# Dressing a three-helix minibinder for a transporter's binding protein

The surface we cared about was a mostly greasy one. It ran along a helix near the start of the target, through a short loop into the next helix, and then took in a second loop from much further along the chain. The target was an ABC transporter substrate-binding protein from Actinomycetes, one of a family that captures ligands and hands them to a membrane transporter. The binder was a 65-residue bundle of three helices.

Nobody measured binding here: every structure and every outcome in this talk was computed by a structure prediction model.

Target sequence: MTGEVSDLFTDLTNLGTIFGVQEEAQKMIDKDKAELEGVENALKDQKKLRVAQIYREGDTLQAIGAGIEYDILKRAGADNVFTPDQKNFSDFFASTLTPEALAAENPEAIVFAAYDADHEQSTRDYLTKTFPDMPAVRENRIISVSTSDMFPGTQGNVKAVKHIASQLYPGAVK

Starting binder sequence: PSEEQKERIKYLKLFLEMANKFAGNVDLYDEFKDLLKEIKSKGIVSKEFLNEQLKKIKDRYEAAQ

The predicted pose of the binder on its target:
Amino acid sequence: MTGEVSDLFTDLTNLGTIFGVQEEAQKMIDKDKAELEGVENALKDQKKLRVAQIYREGDTLQAIGAGIEYDILKRAGADNVFTPDQKNFSDFFASTLTPEALAAENPEAIVFAAYDADHEQSTRDYLTKTFPDMPAVRENRIISVSTSDMFPGTQGNVKAVKHIASQLYPGAVK
Amino acid sequence: PSEEQKERIKYLKLFLEMANKFAGNVDLYDEFKDLLKEIKSKGIVSKEFLNEQLKKIKDRYEAAQ
């Protein structure tokens, strides 16, 4: 599964044609592009934080290193410790991650997706309990985003970029 | 925009809202994407068809809750 936030614009163009409202669809595209450019411009001189992007459900922990979620973090100004050129992500956007491997990356922030409030709290509790000495945990740079906003081809993808950027760099992104 | 254009814009916005809500349910989101592909291939323009399809999607979402 590969994808980029900009893939949304092709979908919006197609929807505009299907619904017969091409001008409105273009307005939506223009607004989204301006918001993404605004984040990029706000962060152009920003020293980037090292970020680990993960997903935890039940007893499983995964690293996210490719696909739309990777592109979202890239646009949010994250220096993601898991990248598409790593072998673990050659065939899939996610890979099994041990707690020891995550600790070894020693990230300055963590971004994770959650589908509801209980899942968000469970993931925060796990990270806080398991990695008390990790900079991301000590500095409380543990950022949640909804799974809906991280899913490919939704308007939420732009919202996720802005949210993550504002949390990573609260003085630079409004 | 005309009254018809305003109504079609409401349908576009509702479609996008439902797509985002379904994104957390892979099975429903895949079904939603398949519906979009079918609409695109058929060149759908009728208000009645759009209304029917959006109702189907809404009903399936509510049933899955």
């Amino acid at each position: 599964m590969t994808g980029e936030v900009s893939d949304l614009f092709t979908d919006l163009t197609n929807l505009g044609t299907i619904f017969g409202v091409q001008e409105e669809a273009q307005k939506m595209i223009d607004k989204d592009k301006a918001e993404l450019e605004g984040v990029e411009n706000a962060l152009k001189d920003q020293k980037k934080l090292r970020v680990a992007q993960i997903y935890r459900e039940g007893d499983t922990l995964q690293a996210i290193g490719a696909g739309i979620e990777y592109d979202i973090l890239k646009r949010a100004g994250a220096d993601n410790v898991f990248t598409p050129d790593q072998k673990n992500f050659s065939d899939f956007f996610a890979s099994t991650l041990t707690p020891e491997a995550l600790a070894a990356e020693n990230p300055e922030a963590i971004v994770f997706a959650a589908y509801d409030a209980d899942h968000e709290q469970s993931t925060r509790d796990y990270l806080t309990k398991t990695f008390p000495d990790m900079p991301a945990v000590r500095e409380n740079r543990i950022i949640s985003v909804s799974t809906s906003d991280m899913f490919p081809g939704t308007q939420g993808n732009v919202k996720a970029v802005k949210h993550i950027a504002s949390q990573l760099y609260p003085g630079a992104v409004k | 925009p005309s009254e018809e254009q305003k109504e079609r814009i409401k349908y576009l916005k509702l479609f996008l809202e439902m797509a985002n809500k379904f994104a957390g349910n892979v099975d429903l989101y895949d079904e939603f994407k398949d519906l979009l592909k079918e609409i695109k291939s058929k060149g759908i323009v009728s208000k009645e068809f759009l209304n029917e399809q959006l109702k189907k999607i809404k009903d399936r979402y509510e049933a899955a809750q």

On the target, the greasy stretch included Leu12, Leu15, Ile18, Phe19, Val21 and Met28, with Glu24 adding a charge; the distant loop offered Ser148, Asp149, Phe151 and Pro152. The binder's first helix did most of the covering, through Ile9, Leu12, Phe15 and Leu16. Its second helix added Tyr29, Leu36 and Ile39, and its third added Leu50.

Each candidate carried one or more swaps on the template, the best design so far, and replaced it only if predicted to bind better.

## Leucine 12 to phenylalanine, alanine 19 to lysine

It was leucine 12 to phenylalanine with alanine 19 to lysine that was evaluated first, and the resulting binder was predicted to be tighter than the template. Both positions sit on helix 1. Leu12 had packed against the target's Leu15, Phe19, Val21 and Met28; Phe12 kept all four and added Glu24 and Ala25. Ala19 had only grazed Thr154, whereas Lys19 packed on Leu15 and its side chain hydrogen-bonded to the backbone of Gly153. A larger, aromatic side chain probably suited the greasy patch, though the two swaps cannot be credited separately. This pair became the new template.

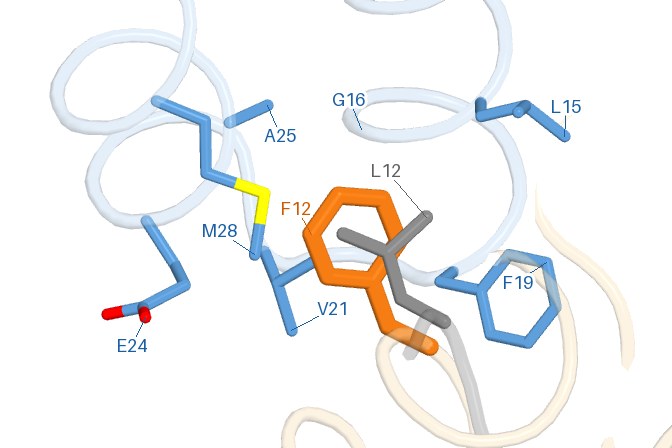
Leucine 12 (gray) to phenylalanine (orange), with the target's Leu15, Gly16, Phe19, Val21, Glu24, Ala25 and Met28 in blue. In every panel, a dashed line is a polar contact in that particular model; the text goes by what most predictions agree on, which may be fewer bonds.

## Isoleucine 9 to tryptophan, alanine 23 to tyrosine, glycine 24 to aspartate

Isoleucine 9 to tryptophan, alanine 23 to tyrosine and glycine 24 to aspartate together left the binder a much weaker one, by prediction. In the template, Ile9 on helix 1 packed on the target's Val21 and Glu24. Ala23, in the loop after that helix, packed on Ser148 and Phe151, and Gly24 lay lightly beside them. The model could not settle on a placement for the new binder, so there were no new contacts to read. Two of the swaps brought in much bulkier side chains, which may not have fitted, but the trio cannot be untangled. The template stayed.

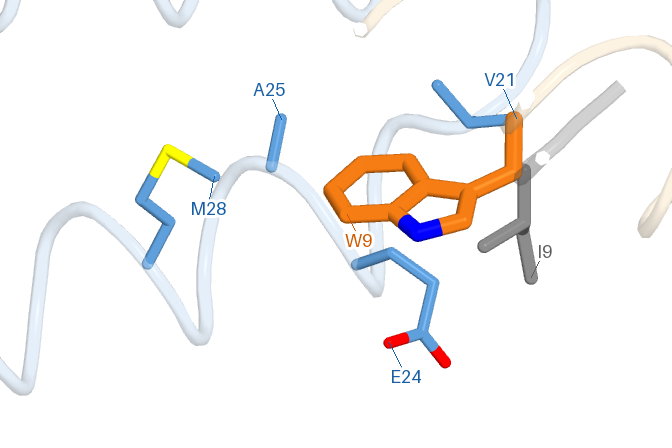
Isoleucine 9 to tryptophan, with the target's Val21, Glu24, Ala25 and Met28.

## Arginine 8 to threonine, lysine 19 to asparagine, alanine 23 to tryptophan

Arginine 8 to threonine, lysine 19 to asparagine and alanine 23 to tryptophan were, as a set, expected to weaken binding severely. Before the swaps, the side chains of Arg8 and Lys19 on helix 1 hydrogen-bonded to the target's backbone, at Phe19 and Gly153 respectively, and Ala23 packed on Ser148 and Phe151. Afterwards the predicted pose was too uncertain to interpret. Giving up two long, charged side chains may have cost anchoring, but the new tryptophan could equally be to blame. The template was unchanged.

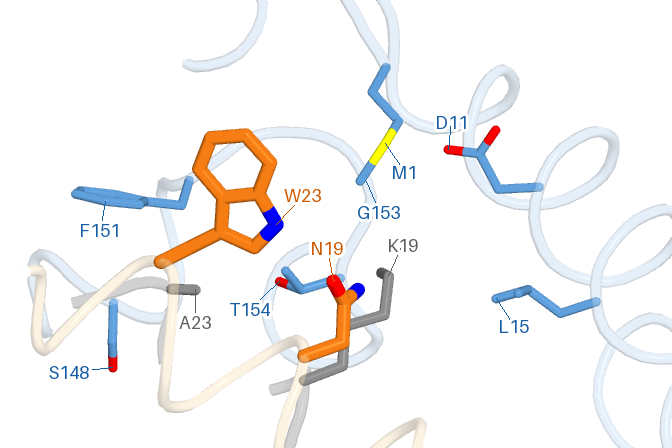
Alanine 23 to tryptophan and lysine 19 to asparagine, with the target's Met1, Asp11, Leu15, Ser148, Phe151, Gly153 and Thr154.

## Leucine 14 to isoleucine, asparagine 20 to glutamine, isoleucine 57 to leucine

It was leucine 14 to isoleucine, asparagine 20 to glutamine and isoleucine 57 to leucine that came next, and the resulting binder was predicted to be tighter than the template. Positions 14, on helix 1, and 57, on helix 3, had no lasting contact with the target before or after. At the end of helix 1, Asn20 had hydrogen-bonded to the backbone of Gln155; Gln20 instead bonded to Asp149 and packed on Thr154. Nearby, Lys19 formed a salt bridge with the target's Asp11, a natural match of opposite charges that may have helped. Which swap mattered was left open. All three went forward.

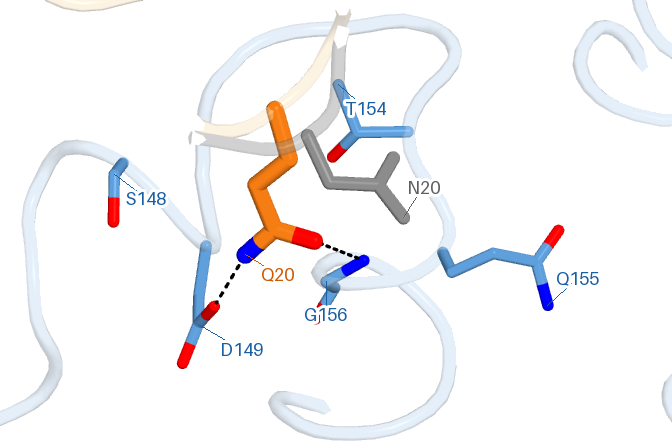
Asparagine 20 to glutamine, with the target's Ser148, Asp149, Thr154, Gln155 and Gly156.

## Isoleucine 14 to lysine, glutamine 20 to asparagine, leucine 54 to isoleucine

Isoleucine 14 to lysine, glutamine 20 to asparagine and leucine 54 to isoleucine left the binder a stronger one, again by prediction. Position 20 was back to its original residue, and Asn20 now hydrogen-bonded to both the backbone and the side chain of the target's Gln155, giving up Asp149 and Thr154. Positions 14 and 54, the latter on helix 3, had no steady contact with the target. Lys13 packed on Met28 again, and Ala23 on Ser148. The contacts did not show which swap brought the gain. The trio became the template.

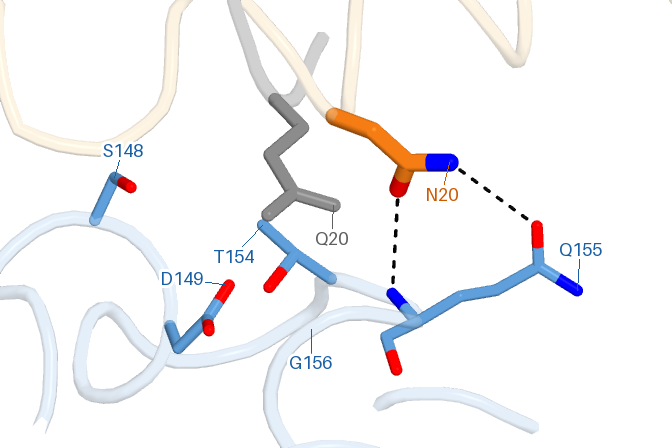
Glutamine 20 to asparagine, with the target's Ser148, Asp149, Thr154, Gln155 and Gly156.

## Asparagine 20 to glutamine

Asparagine 20 to glutamine, this time alone, was expected to weaken binding by a large margin. Asn20 had bonded to Gln155. Gln20 reached more partners, with hydrogen bonds to Ser148, Thr154 and the backbone of Gly156, so the local count of contacts did not explain the result. Elsewhere, though, Phe12 lost Gly16, Lys13 lost Met28 and Leu16 lost Leu15. The longer side chain perhaps gained its polar partners at the expense of greasy packing. Asn20 stayed in the template, and the earlier gain with glutamine could not safely be credited to glutamine.

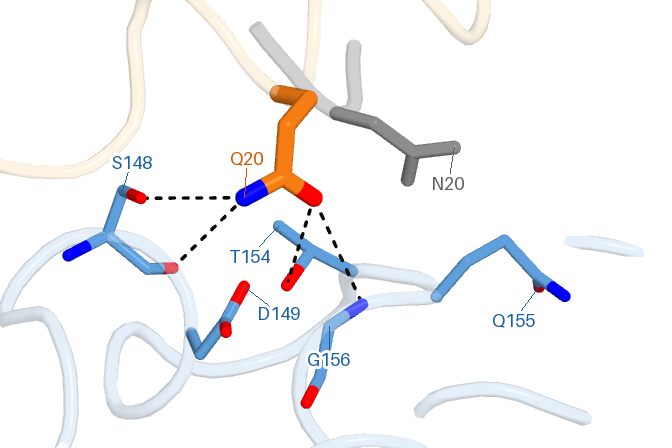
Asparagine 20 to glutamine on its own, with the target's Ser148, Asp149, Thr154, Gln155 and Gly156.

## Glutamine 5 to leucine

It was glutamine 5 to leucine that was evaluated here, and the resulting binder was predicted to be about as tight as the template. Near the start of helix 1, Gln5 had used its side chain to hydrogen-bond to the backbone of the target's Gly20. Leu5 lost that bond and only brushed Gly20 and Val21. The bond was probably worth little overall, or was offset by small changes elsewhere. With no clear gain, the template kept Gln5.

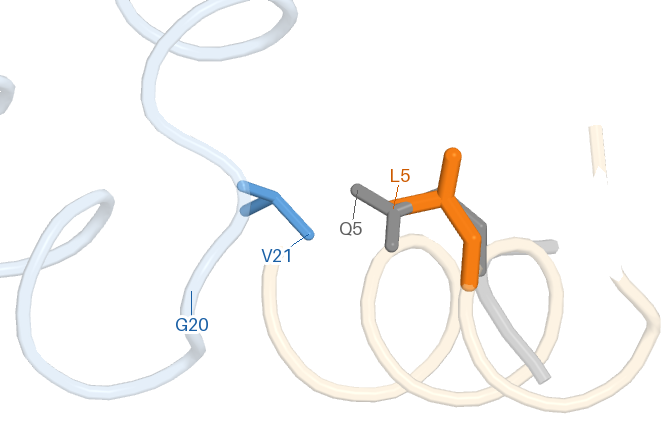
Glutamine 5 to leucine, with the target's Gly20 and Val21.

## Leucine 16 to phenylalanine

Leucine 16 to phenylalanine left the binder a stronger one in the model's estimate. Leu16, in the middle of helix 1, had packed on the target's Leu12, Leu15, Met28 and Gln155. Phe16 kept all four and added Leu8, while Phe12 picked up Leu12 and Phe15 picked up Leu15. The likely reason is that a bigger nonpolar side chain covered more of a nonpolar patch. As the only swap, it could take the credit, and Phe16 joined the template.

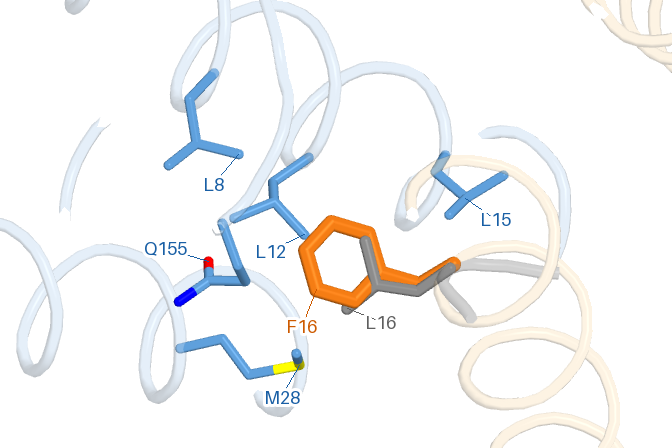
Leucine 16 to phenylalanine, with the target's Leu8, Leu12, Leu15, Met28 and Gln155.

## Alanine 23 to leucine, glycine 24 to proline, leucine 36 to phenylalanine

Alanine 23 to leucine, glycine 24 to proline and leucine 36 to phenylalanine were together expected to weaken binding greatly. Locally, contacts grew: Leu23 added Thr154 to Phe151, Pro24 packed on Phe151, and Phe36, on helix 2, added Asn14 to Leu15 and Ile18. Yet Lys13 lost Glu24, Phe16 lost Met28 and Lys19 lost Asp11. The added bulk may have disturbed the fit along helix 1, though no single swap could be blamed. The template held.

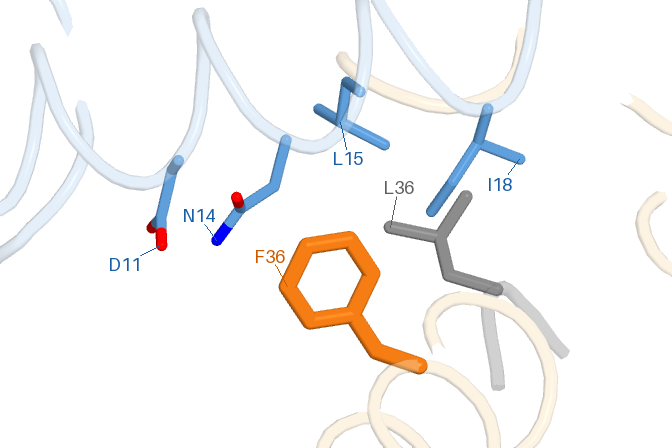
Leucine 36 to phenylalanine, with the target's Asp11, Asn14, Leu15 and Ile18.

## Arginine 8 to leucine, asparagine 20 to tyrosine

It was arginine 8 to leucine with asparagine 20 to tyrosine under evaluation, and the resulting binder was predicted to be looser than the template. By this stage Arg8 only skimmed the target's Phe19, Gly20 and Val21, and Leu8 did the same. Tyr20 swapped the Gln155 backbone bond for one to Asp149, and packed on Ser148, Thr154 and Gly156. Meanwhile Tyr11 lost Phe19, and Phe12 lost Leu12 and Glu24. Tyrosine's size may have upset its neighbors, but the pair was not separated. Neither swap was kept.

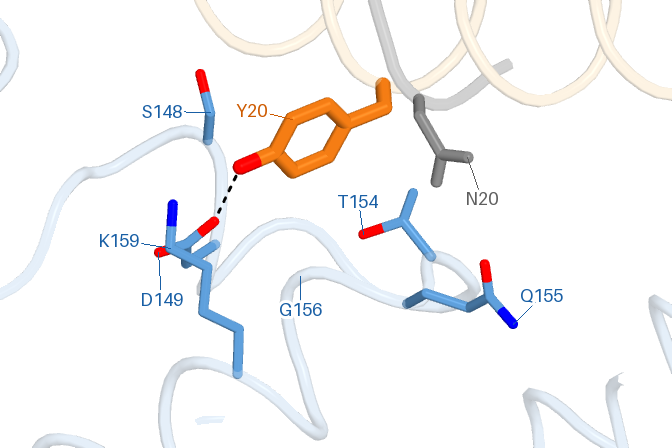
Asparagine 20 to tyrosine, with the target's Ser148, Asp149, Thr154, Gln155, Gly156 and Lys159.

## Phenylalanine 16 to leucine, asparagine 20 to glutamine, glutamine 53 to glutamate

Phenylalanine 16 to leucine, asparagine 20 to glutamine and glutamine 53 to glutamate left the binder a far weaker one, according to the prediction. Leu16 held on to the target's Leu12 and Met28 but lost Leu8, Leu15 and Gln155. Gln20 again bonded to Thr154 and to the backbones of Ser148 and Gly156. Position 53, on helix 3, had no steady contact either way. Less greasy coverage at position 16 is a plausible part of the cost, in line with the single swap there. The template was untouched.

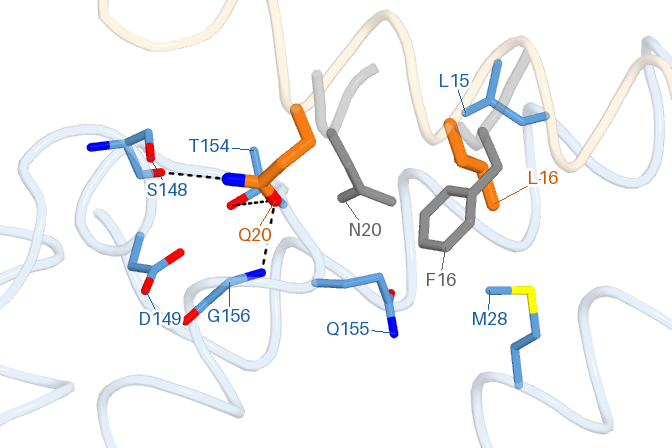
Phenylalanine 16 to leucine and asparagine 20 to glutamine, with the target's Leu15, Met28, Ser148, Asp149, Thr154, Gln155 and Gly156.

## Phenylalanine 15 to tyrosine

Phenylalanine 15 to tyrosine was expected to weaken binding drastically. On helix 1, Phe15 had packed on the target's Leu15 and Phe19. With tyrosine the model found no dependable placement, so what replaced those contacts is unknown. The swap adds one polar hydroxyl to an otherwise similar ring, and that may have been unwelcome beside two greasy residues. Phe15 remained in the template.

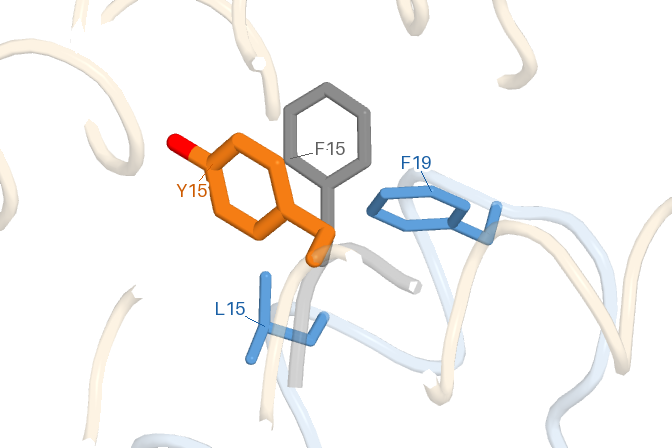
Phenylalanine 15 to tyrosine, with the target's Leu15 and Phe19.

## Phenylalanine 12 to leucine, leucine 36 to tyrosine

It was phenylalanine 12 to leucine with leucine 36 to tyrosine that was tried, and the resulting binder was predicted to be far looser than the template. Leu12 kept the target's Leu15, Phe19 and Val21 but lost Leu12, Gly16, Glu24, Ala25 and Met28. Tyr36 packed on Asp11 and Leu15 and bonded to Asn14, but let go of Ile18. The smaller side chain at position 12 probably left greasy surface uncovered; how much tyrosine added to the loss is unclear. The template carried on.

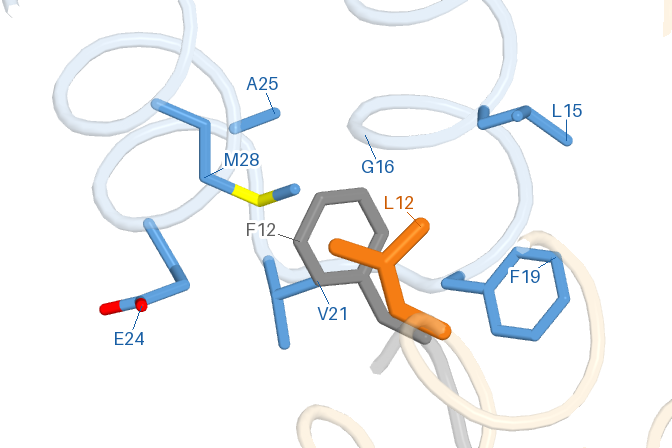
Phenylalanine 12 to leucine, with the target's Leu15, Gly16, Phe19, Val21, Glu24, Ala25 and Met28.

## Glutamine 5 to lysine, asparagine 20 to proline, leucine 36 to alanine

Glutamine 5 to lysine, asparagine 20 to proline and leucine 36 to alanine left the binder a much weaker one, as modelled. At stake were Gln5's bond to the backbone of Gly20, Asn20's to the backbone of Gln155, and Leu36's packing on Leu15 and Ile18. The new pose could not be trusted, so their fate is unknown. Alanine's small side chain would be expected to cover less greasy surface than leucine's, but any of the three could have done the damage. None was adopted.

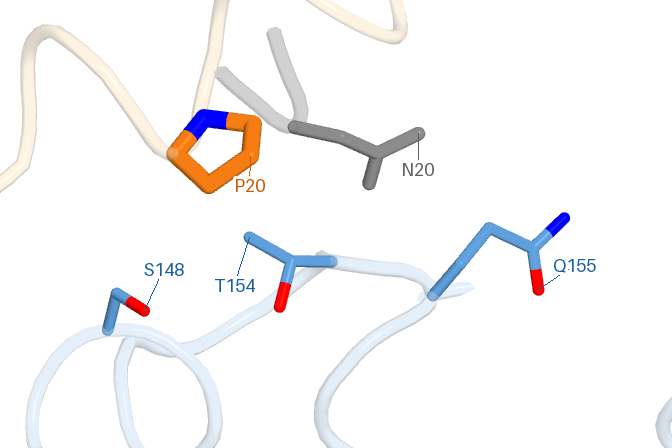
Asparagine 20 to proline, with the target's Ser148, Thr154 and Gln155.

## Alanine 23 to glycine, leucine 36 to valine

Alanine 23 to glycine and leucine 36 to valine were expected to weaken binding heavily. Gly23 merely grazed the target's Phe151 and Thr154, where Ala23 had packed on Phe151. Val36 held Ile18 and touched Asn14 but lost Leu15, and Phe12 lost Leu12. Both swaps trimmed nonpolar bulk, which may explain the direction, if not the size, of the drop. The template stood.

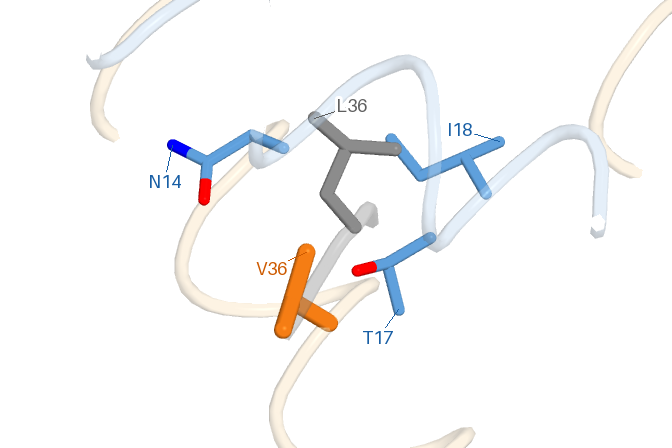
Leucine 36 to valine, with the old binder laid onto the new pose and the target's Asn14, Thr17 and Ile18.

## Phenylalanine 16 to leucine, asparagine 20 to histidine, glutamate 52 to lysine

It was phenylalanine 16 to leucine, asparagine 20 to histidine and glutamate 52 to lysine being evaluated, and the resulting binder was predicted to be far looser than the template. Leu16 again kept only the target's Leu12 and Met28. His20 bonded to Asp149, and its backbone bonded to Ser148, but the Gln155 bond was gone. Lys19 also lost Asp11. Position 52, on helix 3, had no steady contact. Reduced nonpolar coverage at position 16 again seems a likely contributor, not a proven one. The template survived.

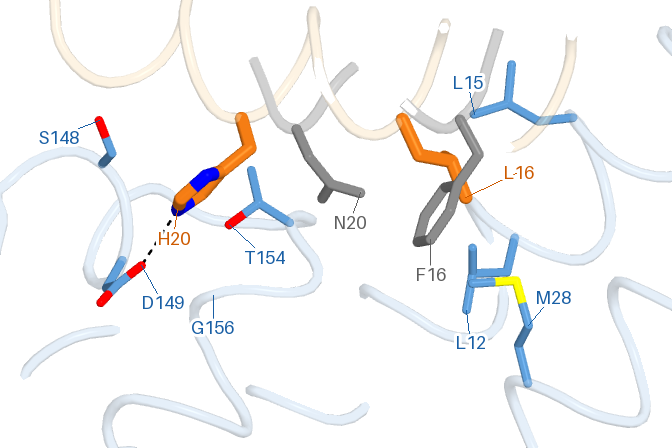
Phenylalanine 16 to leucine and asparagine 20 to histidine, with the target's Leu12, Leu15, Met28, Ser148, Asp149, Thr154 and Gly156.

## The design that came through

The overall best was the candidate that brought in Phe16. It differed from the start by Phe12, Lys14, Phe16, Lys19, Ile54 and Leu57, and was predicted to bind far better.

Final binder sequence: PSEEQKERIKYFKKFFEMKNKFAGNVDLYDEFKDLLKEIKSKGIVSKEFLNEQIKKLKDRYEAAQ

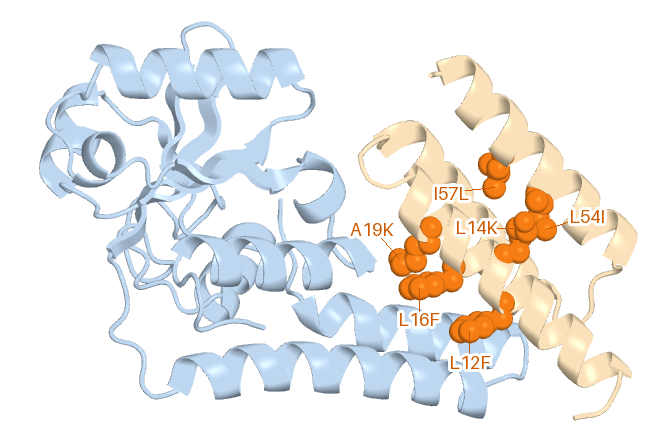
The whole final complex, with the target in pale blue, the binder in pale orange and the side chains that differ from the start as orange spheres.

## What this target wants from a binder

The predictions favor a greasy, aromatic face on helix 1. Position 16 gave the clearest lesson: phenylalanine beat leucine as a lone swap. Phenylalanine also looked right at position 12, though always tested in company. At position 15 they favor a plain phenylalanine, without tyrosine's hydroxyl.

At the end of that helix, they favor asparagine at 20, bonded to the backbone of Gln155. Glutamine alone was costly there, despite more hydrogen bonds and despite appearing in one successful set, so counting polar contacts is a poor guide. Lysine at 19 is a sensible partner for Asp11 and the backbone of Gly153, but its share of the gain was never isolated.

Leucine at 36 and alanine at 23 are the cautious choices: larger and smaller replacements at both fared badly, always alongside other swaps. Position 5 is more forgiving, with glutamine and leucine about equal. The swaps at 14, 54 and 57 came along with gains but made no steady contact, so their value remains open.

What the predictions advise against is trimming the greasy residues facing Leu12, Leu15 and Met28, or putting a polar group beside Leu15 and Phe19 at position 15.